Scientist: The target is a response regulator receiver domain-containing protein from Epilithonimonas: MSKKAILIFDINPSFRELLEVIFLESAYRVVLSDSSQDAVQQIDFHRPYVVLINTWLSGDNAFKIMHHIRQDLYFNNIPVILLGTNFNLAAIKNEVGADDYILQPLDIDELEYKMDRYSYEITI

The starting nanobody, numbered sequentially, is: QVQLVESGGGSVQAGGSLRLSCAASGKTFGIFARGWFRQAPGKEREGVAALIISRRDTYYADSVKGRFTVSLDNAKNTVYLQMNSLKPEDTALYYCAAKTKRIREILPLEEYDYWGQGTQVTVSA

The predicted pose of the binder on its target:
């Protein structure tokens, strides 16, 4: 069975190691990107079910990534979850048009729940 | 806000092929799924095939699997239904439809917001 792709824009190497352990036996294939450049091209290449964007990417990159996604002919409906700290994350989610958010430090049960919520199988 | 126009219907003998087209116009960015439905005389409208735009995943009713293929031409904003090995029971008015919000079930007609006028397919024995 093919694993569902999840694309994560984050620059933290420890986060990569954590995710590899968490999702090793899961239905997910987690793809980490430390670059916001050509975000829509990365989405097109990986065809993810869900995109996660850390708000601490260098520059204003979370806003730019969201803008490009939501203006794209193909990918404007892709689910996006923001990652970040307590301060203003719910407001940022609404401002950029993301579907949900997860506060850090990461709660693994919350992560799995929200990834499942947004990556459900389409049935007939 | 989205207009759908089917074409390509006609009459064929059993075993023949037809290719239906569904051109979309208007405010077409943001479409999540494109689907094909049909209604035979005296029967309820039923889902035939569908495509999720972002991943190009395709779905088929059991009655048409292996005979029908749905595809997308992005440049023309057009979805096709290639119908092969046609049978008399495939005779129906065929509709295309579109949905702009994420859905969990892809073939129930209740999930779709925009509909075309339909194109007739007639398969003679």
């Amino acid at each position: 069975m093919s694993k569902k792709a999840i694309l994560i824009f984050d620059i933290n190497p420890s986060f990569r190691e954590l995710l590899e352990v968490i999702f090793l036996e899961s239905a997910y294939r987690v793809v980490l990107s430390d670059s916001s450049q050509d975000a829509v091209q990365q989405i097109d290449f990986h065809r993810p079910y869900v995109v996660l964007i850390n708000t601490w990417l260098s520059g204003d990159n979370a806003f730019k990534i969201m803008h490009h996604i939501r203006q794209d002919l193909y990918f404007n409906n892709i689910p996006v979850i923001l990652l970040g700290t307590n301060f203003n994350l719910a407001a940022i989610k609404n401002e950029v048009g993301a579907d949900d958010y997860i506060l850090q430090p990461l709660d693994i049960d919350e992560l799995e729940y929200k990834m499942d919520r947004y990556s459900y199988e389409i049935t007939i | 806000q989205v207009q759908l126009v089917e074409s390509g219907g006609g009459s064929v003998q059993a075993g023949g092929s037809l290719r239906l087209s569904c051109a979309a116009s208007g405010k077409t960015f943001g479409i999540f799924a494109r689907g094909w439905f049909r209604q035979a005389p005296g029967k309820e409208r039923e889902g035939v095939a569908a495509l999720i735009i972002s991943r190009r995943d395709t779905y088929y009713a059991d009655s048409v699997k292996g005979r029908f293929t749905v595809s997308l031409d992005n440049a023309k904003n057009t979805v096709y239904l290639q119908m092969n090995s046609l049978k008399p029971e495939d005779t129906a008015l065929y509709y295309c439809a579109a949905k702009t919000k994420r859905i969990r079930e892809i073939l129930p007609l209740e999930e779709y917001d925009y509909w075309g006028q339909g194109t007739q397919v007639t398969v003679s024995a």

All structures and binding effects here are computed, not measured.

What does R102Y do in the binder's CDR3?

Colleague: It is predicted to impair binding. Arg102 forms a salt bridge with target Asp99, hydrogen-bonds to the backbone of Asn77 and Ile78, and rests on Pro79. The variant has no reliable pose. Tyrosine cannot supply the positive charge, which probably matters despite the target's nearby Arg70.

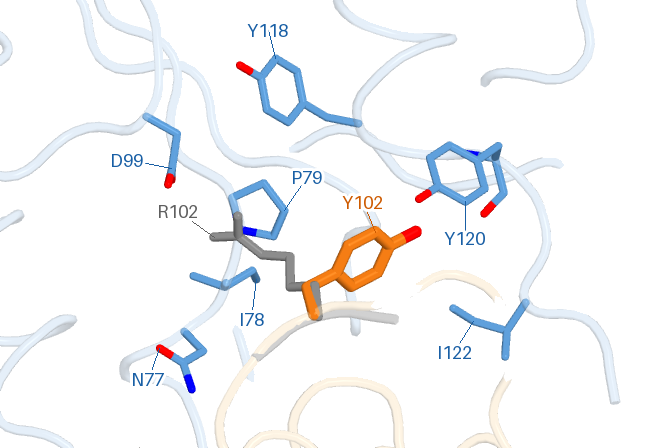
R102Y near target Asn77, Pro79 and Asp99, with the old side chain gray, the new one orange and target residues blue. Dashes in these pictures mark polar contacts in a single prediction; a bond that most other predictions lack is treated as absent in the text.

Scientist: And R56Q with L107M?

Colleague: The pair underperforms in silico. Arg56 in CDR2 only grazes target Arg47 and Tyr74, while Leu107 in CDR3 lies against Ile124. The variant's placement is uncertain, and neither mutation can be singled out.

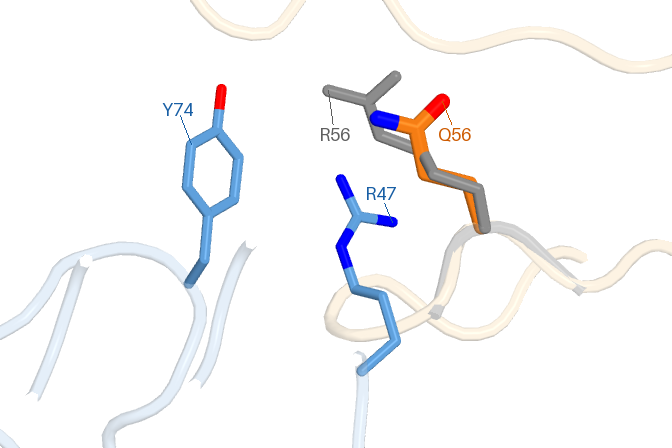
R56Q overlaid on the earlier pose, beside target Arg47 and Tyr74.

Scientist: What about F29W, I103L and I106F together?

Colleague: Predicted binding is greatly reduced, with no dependable pose. Binder Phe29 and Ile103 make only glancing contacts, but Ile106 sits against target Ile122 and pairs its backbone with Thr123. A bulkier ring might disturb that pairing, though any of the three could be responsible.

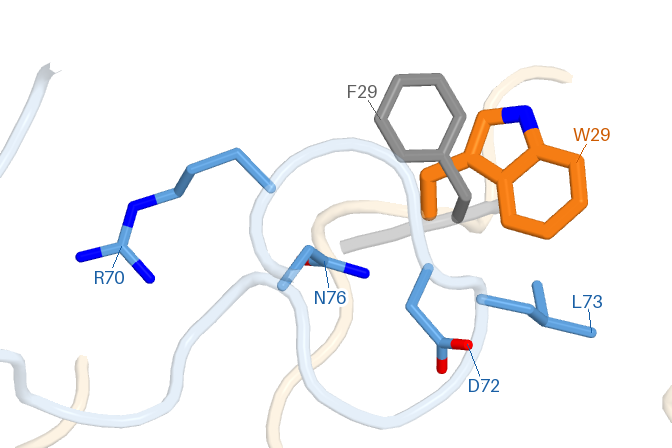
F29W overlaid on the earlier pose, near target Arg70, Leu73 and Asn76.

Scientist: Suppose we combine Y59R, R102S and E105R.

Colleague: That variant is predicted to bind far worse, and it docks unreliably. It removes the Tyr59 ring from target Ile122 and the Arg102 charge from Asp99, while binder Glu105 only brushes Thr123 and Ile124. Either loss could hurt, but the effects are inseparable.

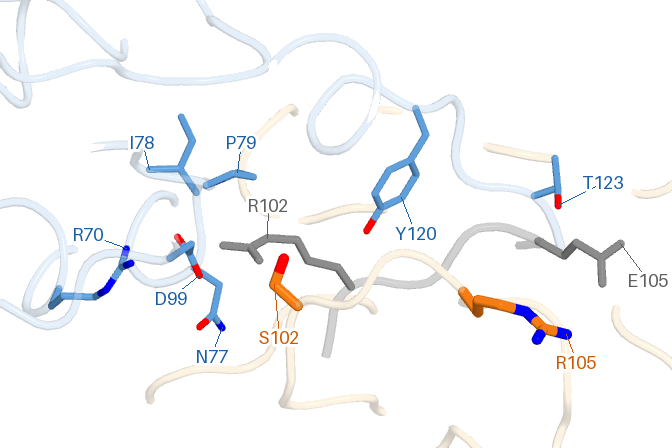
R102S and E105R, with target Asn77, Asp99, Tyr120 and Thr123.

Scientist: How does S54L fare in CDR2?

Colleague: It is predicted to weaken binding. Ser54 nestles against target Phe75, and leucine yields no trustworthy pose. Its branched shape may fit poorly there, however hydrophobic the neighbor.

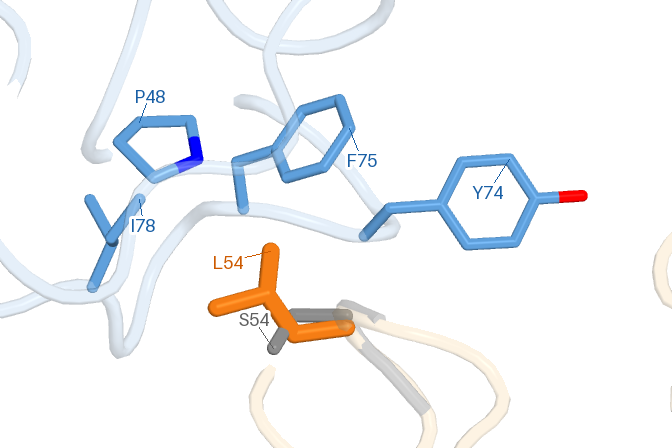
S54L overlaid on the earlier pose, near target Tyr74, Phe75 and Ile78.

Scientist: What happens with F29Q alone?

Colleague: Predicted binding is essentially unchanged, so the incumbent stays. Phe29 in CDR1 skims target Arg70 and Asn76, and glutamine just as lightly skims Arg70 through Leu73 and Asn76. Binder Asn74 loses a hydrogen bond to target Tyr74. The ring at 29 seems to contribute little here.

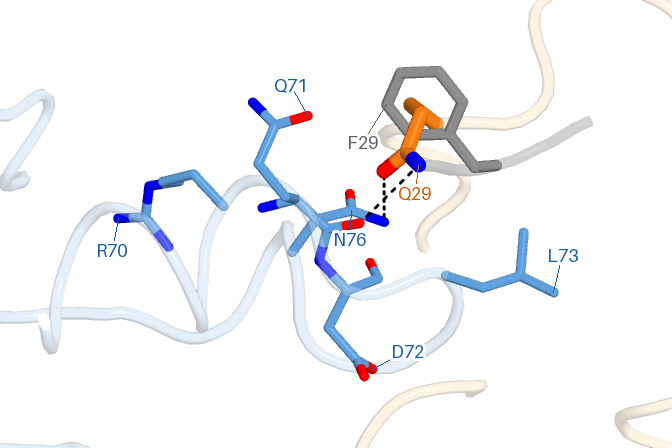
F29Q beside target Arg70 through Leu73 and Asn76.

Scientist: And R55S paired with L107I?

Colleague: This variant is predicted to bind worse. In the incumbent, Arg55 lies against target Tyr49 and Leu107 against Ile124. Serine lacks arginine's reach and isoleucine branches closer to the backbone, but without a credible pose, the cause stays open.

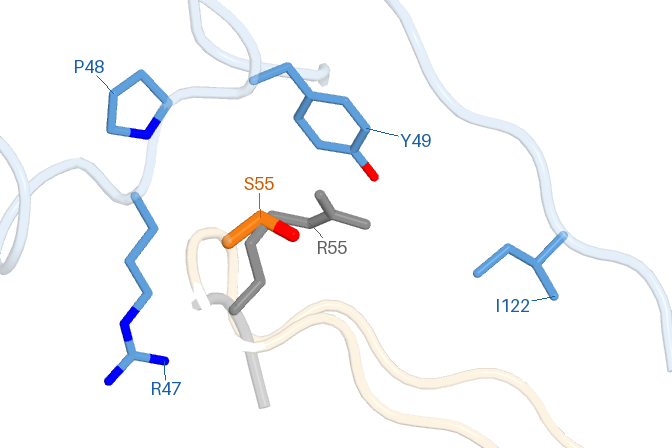
R55S near target Arg47, Pro48, Tyr49 and Ile122.

Scientist: What does reversing a charge with R56E do?

Colleague: It underperforms in silico, leaving the pose uncertain. Arg56's faint contacts with target Arg47 and Tyr74 don't explain that. Both variants that remove its positive charge fall short, so attraction to this acidic target may contribute.

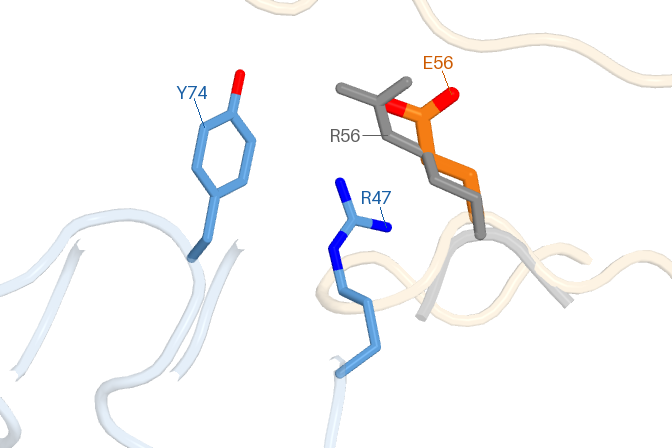
R56E overlaid on the earlier pose, beside target Arg47 and Tyr74.

Scientist: And R55A?

Colleague: Predicted binding is reduced, again without a settled pose. Alanine cannot cover target Tyr49 as Arg55 does. Together with the serine variant, that suggests the position needs a long side chain.

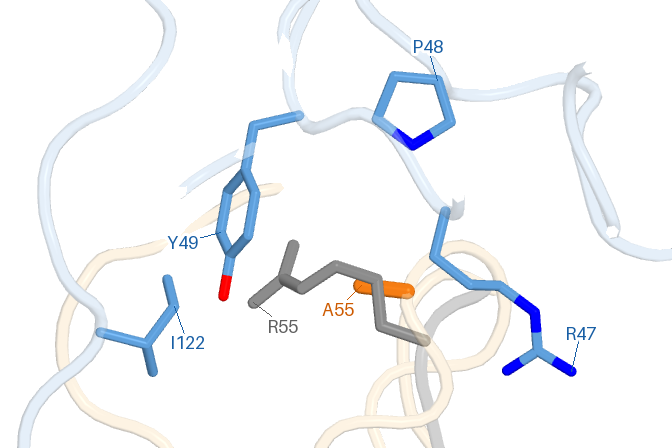
R55A near target Arg47, Pro48, Tyr49 and Ile122.

Scientist: What about L107I by itself?

Colleague: It is predicted to bind far better and becomes the incumbent. Oddly, Ile107 has no persistent target contact, whereas leucine touches Ile124. Elsewhere, binder Phe32 now meets target Tyr120, Ala50 meets Ile122, and Tyr59 meets Glu121. Some contacts go, including Arg104's backbone pairing with target Thr123 and Ile106's contact with Ile122.

The benefit looks indirect, perhaps because isoleucine's beta-branching reshapes CDR3. It also points to R55S as the liability in the earlier pair.

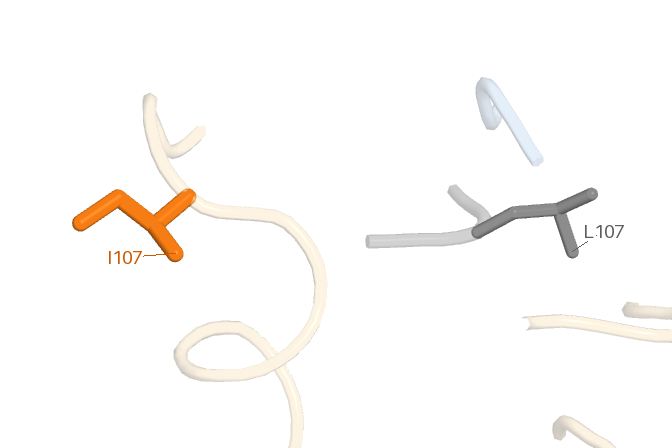
L107I with the old binder overlaid on the new pose, and no target residue close enough to draw.

Scientist: On that background, how does D57M do?

Colleague: It is predicted to impair binding severely, and no convincing pose emerges. Asp57 in CDR2 hardly reaches target Tyr49, so its contacts don't explain the drop. Aspartate might instead support the loop's shape.

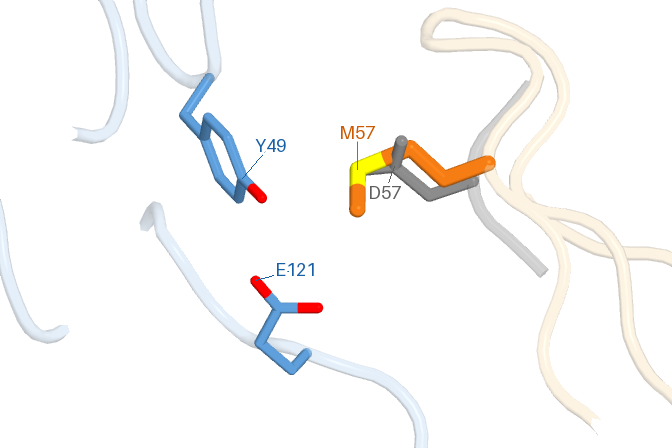
D57M near target Tyr49 and Glu121.

Scientist: What about S54Y, E105R and L109F?

Colleague: The trio outperforms the incumbent in silico, and all three carry forward. Ser54 touches target Phe75 and Ile78. Tyr54 keeps both, adds Tyr49 and Pro79, and hydrogen-bonds to the Tyr49 backbone, suiting a hydrophobic patch with a polar anchor.

Binder Glu105 and Leu109 have no lasting contacts. Arg105, although near target Lys4, forms a salt bridge with Asp116, lies along Arg117 and Ser119, and pairs its backbone with Glu121. Phe109 reaches Ile124. These gains appear to outweigh losses such as binder Thr100's hydrogen bond to target Asn77, but no single mutation can take the credit.

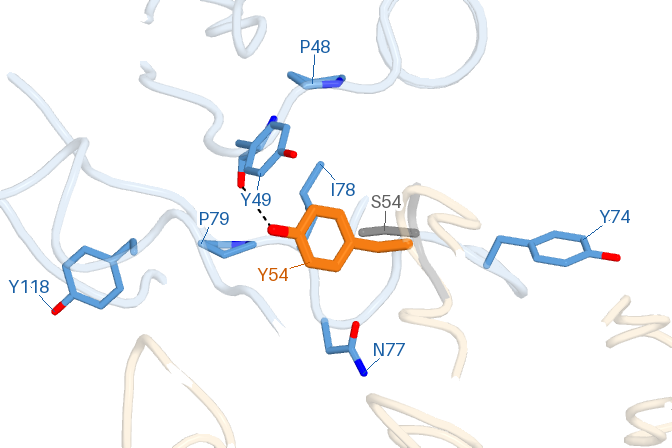
S54Y among target Tyr49, Tyr74, Ile78 and Pro79.

Scientist: And K99E with R104H in CDR3?

Colleague: They are predicted to strengthen binding, and both join the incumbent. Binder position 99 makes no stable target contact as lysine or glutamate, and position 104 only brushes target Tyr120 as arginine or histidine. The contacts leave the gain unexplained, though less crowding of positive charge within the loop is one possibility.

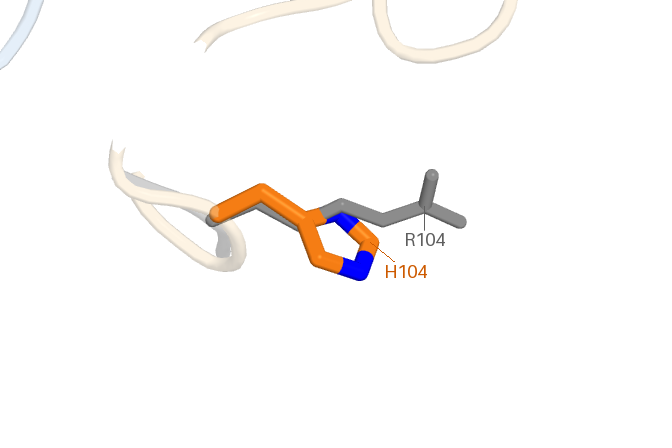
R104H, with no target residue close enough to draw.

Scientist: How about Y54F, R105K and I106V?

Colleague: Predicted binding is reduced, so the incumbent stands. Phe54 keeps tyrosine's packing but lacks the hydroxyl that bonds to the target's Tyr49 backbone. Lys105 keeps the Asp116 salt bridge but loses Arg117, and Val106 touches Thr123 as isoleucine does. The missing hydrogen bond is a plausible cause, though it isn't isolated.

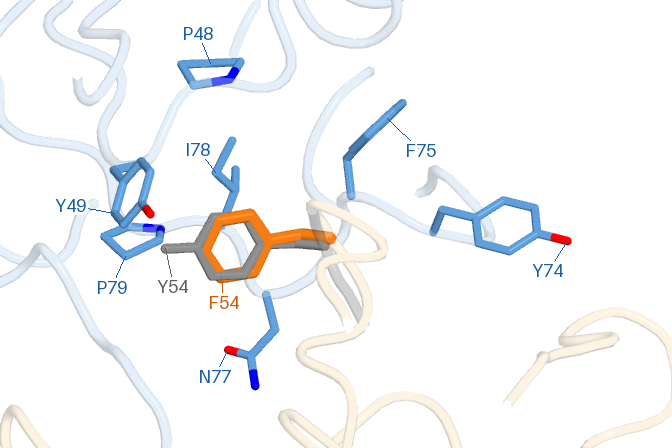
Y54F among target Tyr49, Phe75, Ile78 and Pro79.

Scientist: And Y54L alone?

Colleague: It is predicted to bind much worse, with no reliable pose. Leucine offers neither the flat ring that spans target Tyr49, Phe75, Ile78 and Pro79 nor the hydroxyl. Since it also trails serine, hydrophobicity alone seems insufficient here.

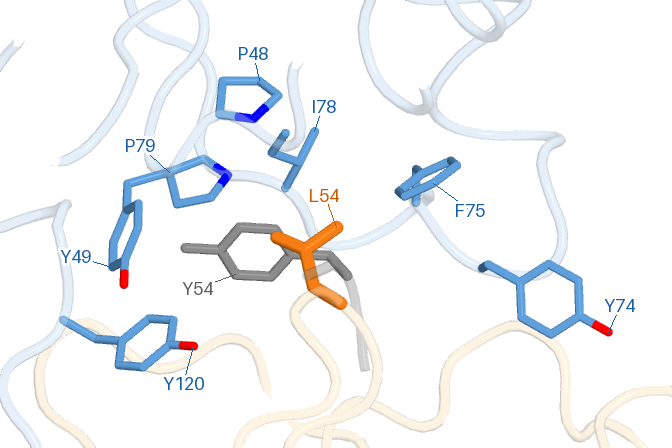
Y54L near target Tyr49, Phe75, Ile78 and Pro79.

Scientist: Which design is best overall?

Colleague: The one carrying S54Y, K99E, R104H, E105R, L107I and L109F. It is predicted to bind far better than the start, with a confidently modelled interface. Its sequence is: QVQLVESGGGSVQAGGSLRLSCAASGKTFGIFARGWFRQAPGKEREGVAALIIYRRDTYYADSVKGRFTVSLDNAKNTVYLQMNSLKPEDTALYYCAAETKRIHRIIPFEEYDYWGQGTQVTVSA

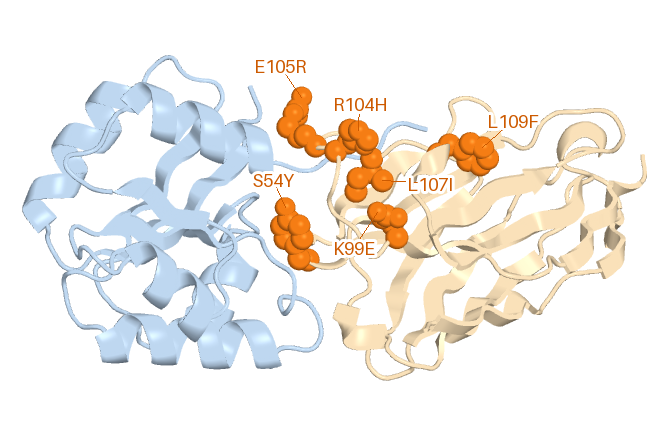
The final complex, with the target pale blue, the binder pale orange and side chains that differ from the start as orange spheres.

Scientist: So what does this target want from a binder?

Colleague: The predictions favor covering two hydrophobic regions. At the first, binder position 54 suits tyrosine, with its ring against target Tyr49, Phe75, Ile78 and Pro79 and a hydrogen bond to the backbone. Binder Ile53, Leu72 and Asn74 surround the neighboring target Tyr74.

The second is the target's tail, Tyr120 through Ile124, met by the binder's nonpolar and aromatic Phe32, Ala50, Ile52 and Tyr59. Beta-branched isoleucine is favored at 107, and in this design it touches target Ile122 and pairs its backbone with Glu121 and Thr123.

Around these regions, the predictions favor long, positive side chains. Binder Arg56, Arg102 and Arg105 form salt bridges with target Asp44, Asp99 and Asp116, respectively, while Arg55 lies over Pro48 and Tyr49. They disfavor leucine at 54, short residues at 55, glutamate at 56, methionine at 57 and giving up the arginine at 102.